# Tuning a minibinder against peptide deformylase

The target is peptide deformylase from Alphaproteobacteria: MSKLQMKLCGDLVLREKCAPITEITPEILSTMDEMIGMMRDQSGVGLAAPQVGMLQRFLVMMNPDTEQVFKMINPKIISRSADTSTMEEGCLSVLGPDNLPVYANVTRPASVVVEWTDENGAPQGAEMSGLPARIVQHETDHLDGILFIDYLTPVRREMVMRKVRKHKA

The starting design is a 73-residue minibinder: MSIPEELKEALEERLRAGKQMSQMHYRNESFVAFIYKKGDKIKAFIKDLETGKKHVFIFRVREDNRLELLEAR

In silico complex, binder last:
């Protein structure tokens, strides 16, 4: 069993586009289980494959309201609401002082419809709103090399990056 | 001071300061937490850094911005 390491902002792997999964392998399933452990160990609510160095389209997330954990293979947001919501976002790959995620406000569609393949190979779909909608949008962005800091103004992004440069593991 | 008491005091101080709190991480020497507020509830997912145990706390935000612990598991 390999030990996964969190990739941090500045690592080029976080900017790559992930390849679709055509076969659900035991390695993918094992990695998702390890990612859930890593996510919980950092008190996080989502983690995408490139954050652990894998350029395949899968992610794990938890709905904090229900505590339901999702393993999503080839997730795709097929619909986005016209109305938007602004909420604070942080990322386990964007760390500042005290080894904490740096938070900043990001505006996103308030609700989405997402489809995915689950760990058993079964097709799944859901309409999500609120925090779950934000989490799944945040995590699917990682699969396309997009970080939440990309949504910030240059001034706000620099404020975040100043904190990131102070990070000490 | 227990983890719920430490977290309660930190969150009450933040609320008194009028700071926005939709979601955040909090860390001290004893624990790391993910915290989010929905309506008059604050839910916290905690990892005790000394024992490795994980907890969930749910607080009610009262009108005076004091917190009442509703659930600890």
């Amino acid at each position: 069993m390999s030990k996964l390491q969190m990739k941090l902002c500045g690592d080029l792997v976080l900017r790559e586009k992930c390849a679709p999964i055509t076969e659900i392998t035991p390695e993918i399933l094992s990695t998702m289980d390890e990612m859930i452990g890593m996510m919980r160990d950092q008190s996080g609510v989502g983690l995408a494959a490139p954050q652990v160095g894998m350029l395949q389209r899968f992610l794990v997330m938890m709905n904090p309201d229900t505590e339901q954990v999702f393993k999503m293979i080839n997730p795709k947001i097929i619909s986005r609401s016209a109305d938007t919501s602004t909420m604070e976002e942080g990322c386990l790959s964007v760390l500042g002082p005290d080894n904490l995620p740096v938070y900043a406000n990001v505006t996103r569609p308030a609700s989405v419809v997402v489809e995915w393949t689950d760990e058993n190979g079964a097709p799944q779909g859901a309409e999500m709103s609120g925090l779950p909608a934000r989490i799944v949008q945040h995590e699917t962005d990682h699969l396309d090399g997009i970080l939440f800091i990309d949504y910030l103004t240059p001034v706000r992004r620099e404020m975040v990056m100043r904190k990131v440069r102070k990070h000490k593991a | 001071m227990s983890i719920p008491e430490e977290l309660k005091e930190a969150l009450e101080e933040r609320l008194r300061a009028g700071k926005q709190m939709s979601q955040m991480h909090y860390r001290n020497e004893s624990f790391v937490a993910f915290i989010y507020k929905k309506g008059d509830k604050i839910k916290a997912f905690i990892k005790d850094l000394e024992t490795g145990k994980k907890h969930v706390f749910i607080f009610r935000v009262r009108e005076d911005n004091r917190l009442e612990l509703l659930e600890a598991r």

The binder lays a sheet across the target. Its first strand and the preceding loop meet the target's Glu88, Pro101 and Tyr103. Its second and third strands cover a largely nonpolar patch formed by the target's Val45, Met62, Pro64 and Leu131, beside Ser43. The target's acidic Asp41, Asp65 and Glu67 line the rim.

Every structure and binding outcome here comes from a prediction model, with nothing measured in an assay. Each mutant is built on and compared with the baseline, the best design so far.

## The rim and the central sheet

What happens with glutamine in place of Arg14 and histidine in place of Arg73?

Prediction: affinity falls sharply. The binder's Arg73 forms a salt bridge with the target's Glu67, while the shorter, mostly neutral histidine makes no lasting contact. Arg14, in the binder's first helix, only grazes the target's Glu88, and glutamine loses that touch. The binder's Gln20 also lets go of the target's Glu88 and Asn105. Either swap could be responsible.

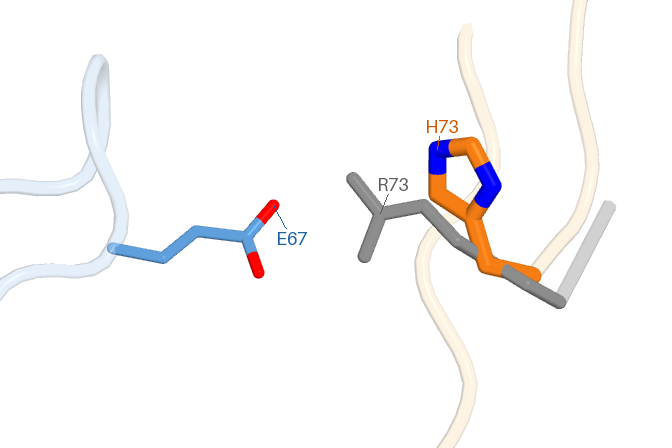
Histidine in place of Arg73 near the target's Glu67, with the old side chain gray, the new one orange and target residues blue. Here and below, any dashes link polar atoms that lie close in one sampled model; a bond that most other predictions lack is treated as absent in the text.

How does the binder fare with proline in place of Gln20, leucine in place of Met24 and asparagine in place of Val32?

Prediction: this mutant is expected to be a weaker binder. Proline cannot reproduce Gln20's hydrogen bond to the target's Asn105 and hardly reaches Glu88. Asn32 hydrogen-bonds to the target's Ser43, as valine's backbone does, and position 24 stays peripheral. The loosened loop is a plausible cause.

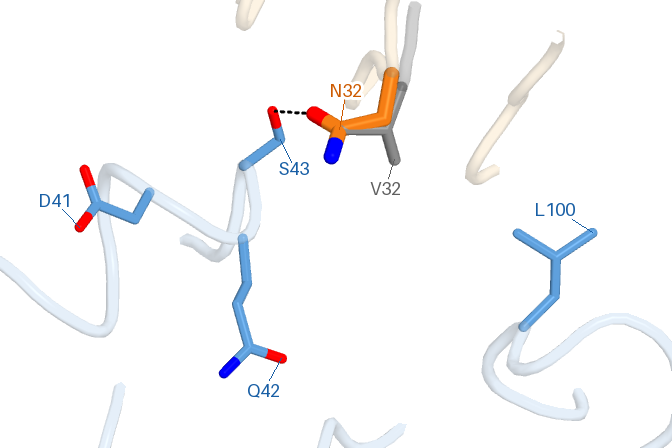
Asparagine in place of Val32, with the target's Asp41, Gln42, Ser43 and Leu100.

What about glycine in place of Ala33, histidine in place of Phe34 and asparagine in place of Phe45?

Prediction: affinity is far lower. His34 still rests against the target's Ser43 and Val45 but loses Leu131. Asn45 gives up phenylalanine's packing against the target's Met62, Pro64 and Glu67. Polar side chains probably cover this greasy patch poorly, and glycine may also destabilize the second strand.

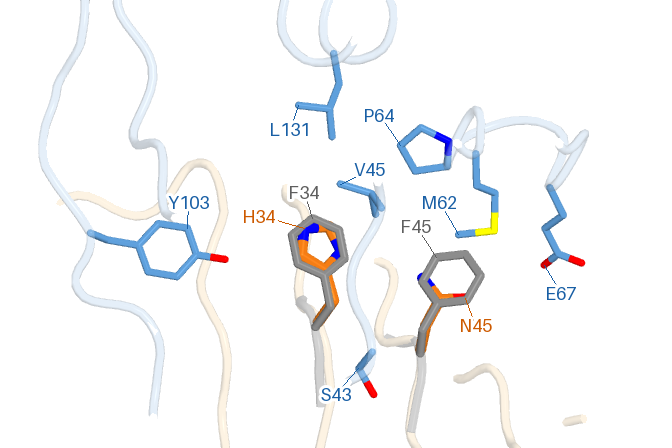
Histidine in place of Phe34 and asparagine in place of Phe45, facing the target's Val45, Met62, Pro64 and Leu131.

What follows from asparagine in place of Lys54 and tyrosine in place of Arg73?

Prediction: affinity is about unchanged. The binder's loop residue 54 loses its salt bridge to the target's Asp41. Tyr73 trades the salt bridge with the target's Glu67 for a hydrogen bond and packing. Neither charge pair appears essential, but the baseline stays.

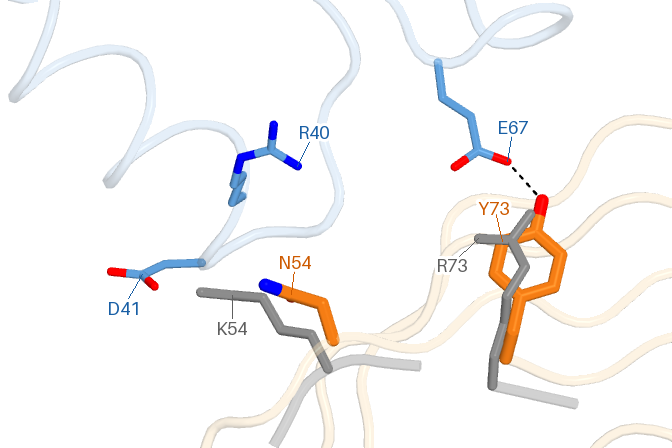
Asparagine in place of Lys54 and tyrosine in place of Arg73, with the target's Arg40, Asp41 and Glu67.

How do lysine in place of His25 and asparagine in place of Lys47 affect binding?

Prediction: the pair is predicted to impair binding. From the binder's first strand, His25 hydrogen-bonds to the target's Tyr103 and the backbone of Gln42 and Ser43. Flexible lysine keeps only the Gln42 bond and packing against Pro101, suggesting that the ring fits better. Asn47 replaces a salt bridge to the target's Asp41 with a hydrogen bond to its backbone.

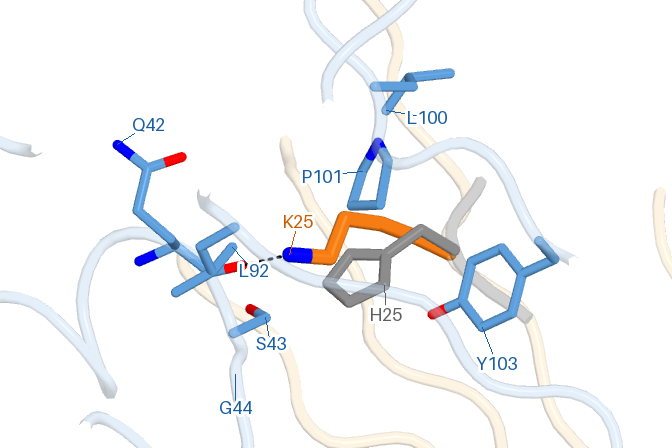
Lysine in place of His25, among the target's Gln42, Ser43, Pro101 and Tyr103.

What comes of methionine in place of Tyr36, with arginine in place of both Lys43 and Lys54?

Prediction: affinity drops steeply. Met36 still packs against the target's Pro64 and Leu131 but, lacking a hydroxyl, loses tyrosine's hydrogen bonds to Pro64 and Asp65. The binder's Arg43 keeps the salt bridge to the target's Glu67 yet loses the bond to Asp65's backbone. Arg54 still pairs with the target's Asp41, while crowding the like-charged Arg40. The thinner hydrogen bonding around Asp65 may explain the drop.

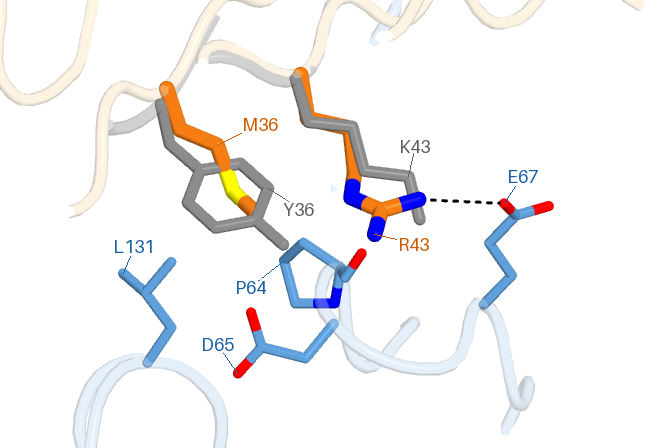
Methionine in place of Tyr36 and arginine in place of Lys43, with the target's Pro64, Asp65, Glu67 and Leu131.

## The third strand and the outer loops

What does proline in place of Ile46 do on its own?

Prediction: the swap is predicted to improve binding, and Pro46 joins the baseline. Both side chains merely brush the target's Ser43, but the binder's Phe34 now also packs against the target's Pro64. Proline restricts the backbone, so it may hold the third strand in a shape that seats the sheet better.

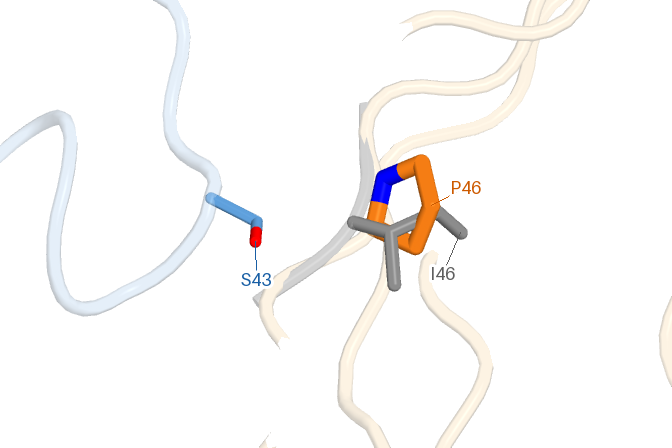
Proline in place of Ile46, near the target's Ser43.

What happens with arginine in place of Gln20, alanine in place of Ser22 and lysine in place of Arg73?

Prediction: this mutant is expected to be a much weaker binder. The binder's Ser22 hydrogen-bonds to both the backbone and side chain of the target's Glu88, and alanine, with no hydroxyl, scarcely touches it. Arg20 gains a bond to the target's Asn105, and Lys73 keeps the Glu67 salt bridge, making Ala22 the likeliest cause.

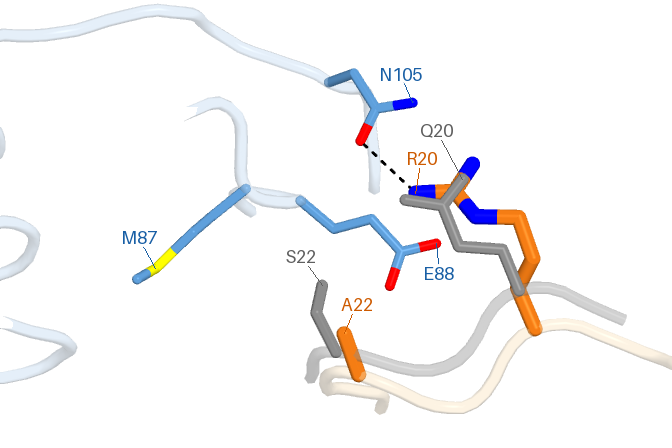
Alanine in place of Ser22 and arginine in place of Gln20, with the target's Met87, Glu88 and Asn105.

What about leucine in place of His25, tryptophan in place of Phe34 and proline in place of Lys43?

Prediction: affinity is far lower, and the model finds no reliable pose, so new contacts cannot be read. Leucine lacks histidine's hydrogen-bonding atoms, tryptophan may be too bulky for the nonpolar patch, and proline cannot form lysine's salt bridge to the target's Glu67.

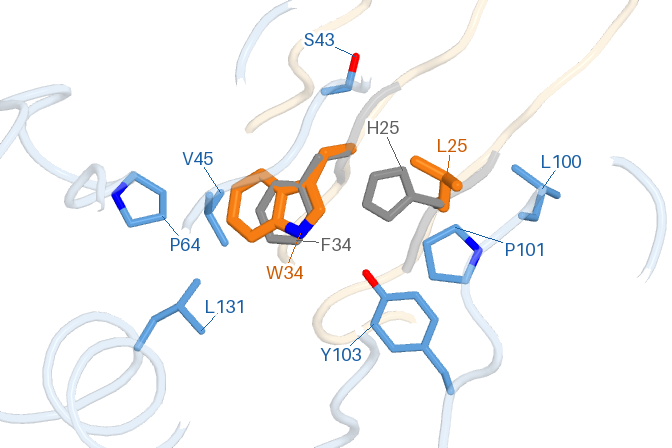
Leucine in place of His25 and tryptophan in place of Phe34, laid onto the earlier pose near the target's Val45, Pro64, Tyr103 and Leu131.

How does the binder fare with histidine in place of Arg14 and arginine in place of Pro46?

Prediction: affinity falls a long way. Both positions lose their faint touch on the target. The binder's Val32 and Phe45 also lose backbone hydrogen bonds to the target's Ser43, and Phe34 leaves Pro64. This fits a role for proline in shaping the sheet, though His14 may contribute.

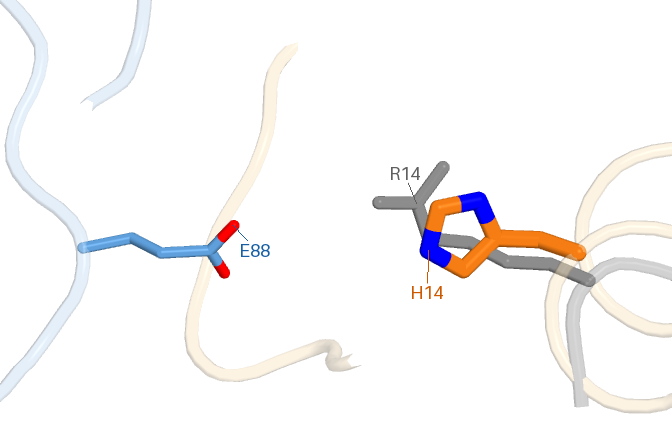
Histidine in place of Arg14, near the target's Glu88.

What follows from arginine in place of Lys54 and proline in place of Glu63?

Prediction: affinity rises, and both swaps are carried forward. The contacts do not explain why. Arg54 still packs against the target's Arg40, but brings like charges together and lacks lysine's salt bridge to Asp41. Pro63 sits away from the interface, where it might stiffen a binder loop.

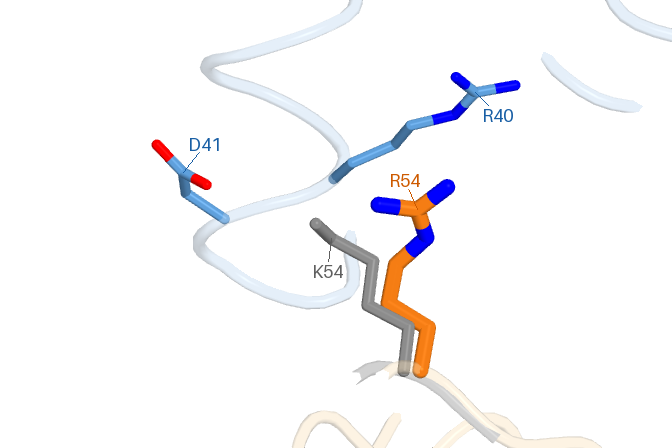
Arginine in place of Lys54, beside the target's Arg40 and Asp41.

## The nonpolar patch and its borders

How do lysine in place of Met24 and arginine in place of Phe45 affect binding?

Prediction: they are predicted to impair binding severely. Both add salt bridges, Lys24 to the target's Glu88 and Arg45 to its Glu67. However, positions 45 and 34 stop packing against the target's Pro64, and the binder's Lys43 loses its hydrogen bonds to that loop. New charge pairs seem unable to make up for the aromatic ring.

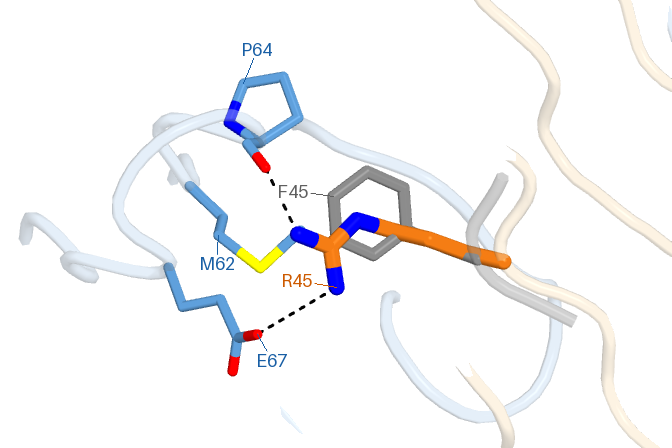
Arginine in place of Phe45, with the target's Met62, Pro64 and Glu67.

What comes of phenylalanine in place of Met24 and lysine in place of Arg54?

Prediction: affinity holds about level, and the baseline stays. Phe24, like methionine, only skims the target's Tyr103. Lys54 restores the salt bridge to the target's Asp41, while the binder's Ser22 loses its hydrogen bonds to Glu88. The changes may offset each other.

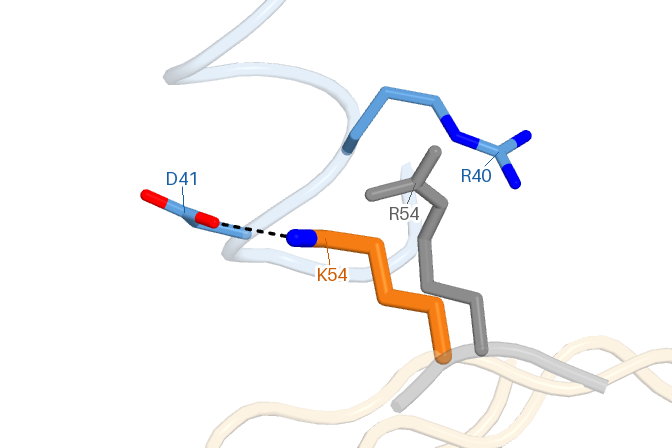
Lysine in place of Arg54, beside the target's Arg40 and Asp41.

What happens with histidine in place of Arg27 and methionine in place of both Phe34 and Lys43?

Prediction: affinity is much lower, with no dependable pose. In the baseline, the binder's Arg27 bonds to the target's Gln42 and lies against Leu100, a reach histidine may lack. Methionine supplies neither Phe34's flat ring nor Lys43's charge. Any of these losses could matter.

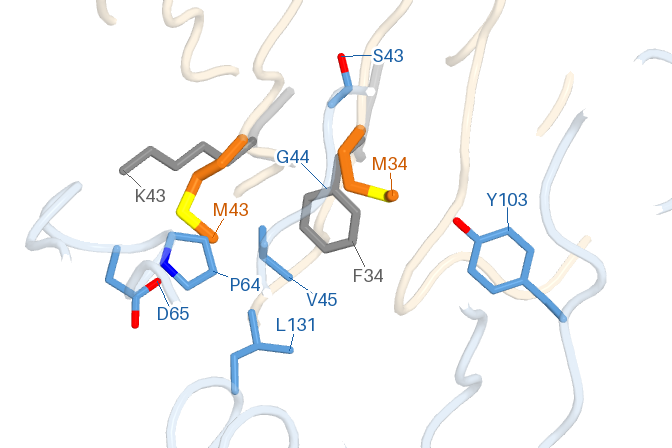
Methionine in place of Phe34 and Lys43, with the target's Val45, Pro64, Asp65 and Leu131.

What about leucine in place of Pro4, arginine in place of Ser30 and methionine in place of Arg54?

Prediction: this mutant is expected to be a stronger binder and becomes the baseline. Met54 keeps the packing against the target's Arg40 without a like charge, which may help. Leu4 and Arg30 make no lasting target contact, but indirect effects remain possible. The binder's Gln20 re-engages the target's Glu88 and Asn105, and Phe34 takes over from Val32 in bonding to Ser43 through its backbone.

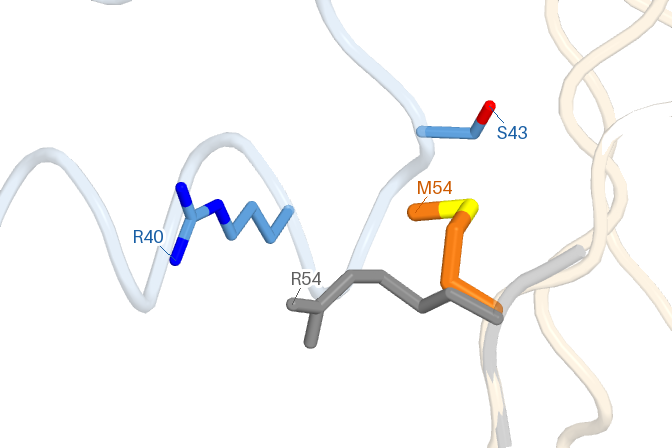
Methionine in place of Arg54, with the target's Arg40 and Ser43.

How does the binder fare with tyrosine in place of Arg14, isoleucine in place of Phe34 and leucine in place of Lys43?

Prediction: affinity plunges, and the pose is too uncertain to interpret. The binder's Arg14 has no stable target contact to lose. Branched isoleucine probably cannot match Phe34's spread from the target's Val45 to Pro64 and Leu131, and leucine cannot offer Lys43's polar bonds.

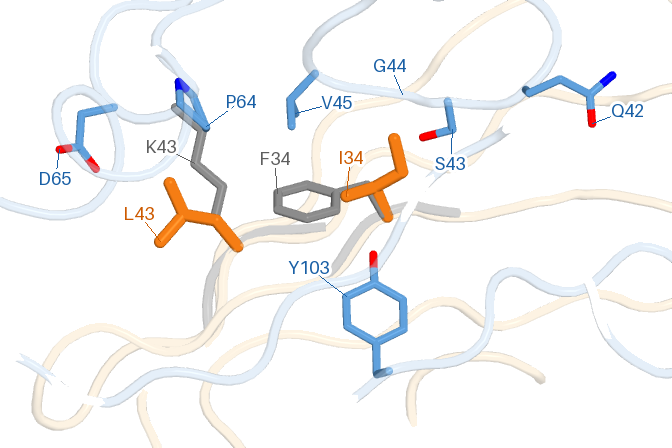
Isoleucine in place of Phe34 and leucine in place of Lys43, laid onto the earlier pose near the target's Val45, Pro64 and Asp65.

## Around the target's Asp41 to Ser43

What follows from methionine in place of Gln20, leucine in place of Val32 and glutamate in place of Lys47?

Prediction: affinity falls markedly. Glu47 turns a salt bridge with the target's Asp41 into a close approach of negative charges. Met20 loses the target's Glu88 and Asn105, and neighboring binder residues shed hydrogen bonds to Glu88. Leu32 adds contact with the target's Ser43, apparently too little to compensate.

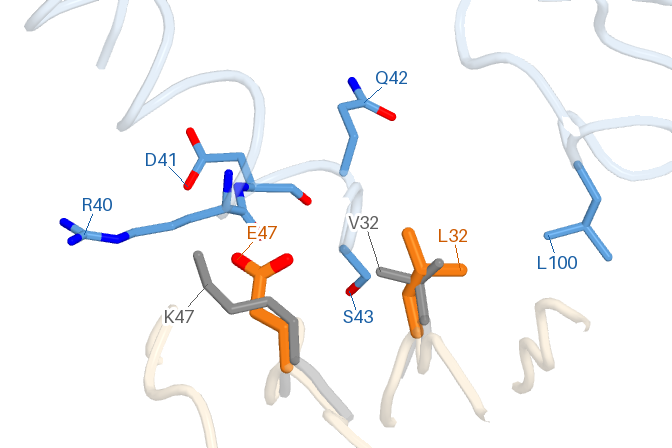
Leucine in place of Val32 and glutamate in place of Lys47, with the target's Asp41, Gln42 and Ser43.

How do serine in place of His25 and asparagine in place of Phe45 affect binding?

Prediction: the mutant is expected to be a far weaker binder, and no trustworthy pose emerges. Serine is probably too short to link the target's Gln42 and Tyr103 as histidine does. Small, polar asparagine likely leaves the target's Met62 and Pro64 poorly covered.

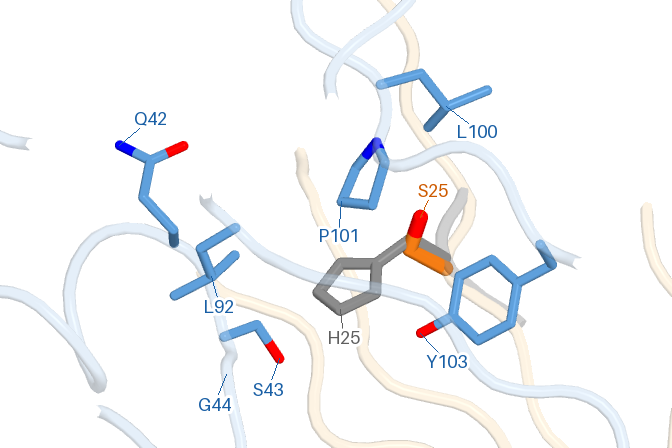
Serine in place of His25, laid onto the earlier pose among the target's Gln42, Ser43, Pro101 and Tyr103.

## What this target wants

The best design overall carries Leu4, Arg30, Pro46, Met54 and Pro63: MSILEELKEALEERLRAGKQMSQMHYRNERFVAFIYKKGDKIKAFPKDLETGKMHVFIFRVRPDNRLELLEAR

Its predicted affinity is far higher than the starting design's, and its interface is modelled with confidence.

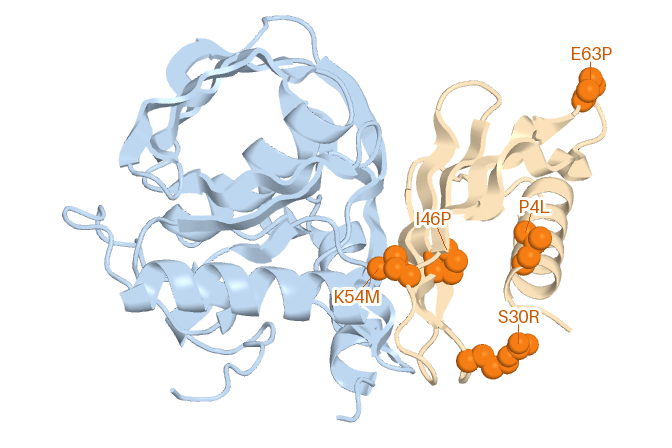
The final complex, with the target pale blue, the binder pale orange and side chains that differ from the start as orange spheres.

Most swaps come in groups, so individual roles are largely inferred. The predictions favor phenylalanine at binder positions 34 and 45 over the target's nonpolar patch, and histidine at 25 between its Ser43 loop and Tyr103. They also favor hydrogen bonders along the edges: the binder's Gln20, Ser22 and Gln23 near the target's Glu88, and Tyr36 at its Asp65.

On the acidic rim, the preferred design keeps the binder's Lys43 and Arg73 facing the target's Glu67, and Lys47 facing Asp41, although tyrosine appears tolerated at 73. Binder position 54 accepts several side chains, with neutral methionine in the best design. Proline at 46 is the only swap shown to improve predicted binding by itself, probably through backbone shape.

The predictions argue against trading the central rings for polar, charged or aliphatic side chains, stripping hydrogen bonders from the edges, or putting an acid beside the target's Asp41. They give little reason to add salt bridges at the expense of central packing.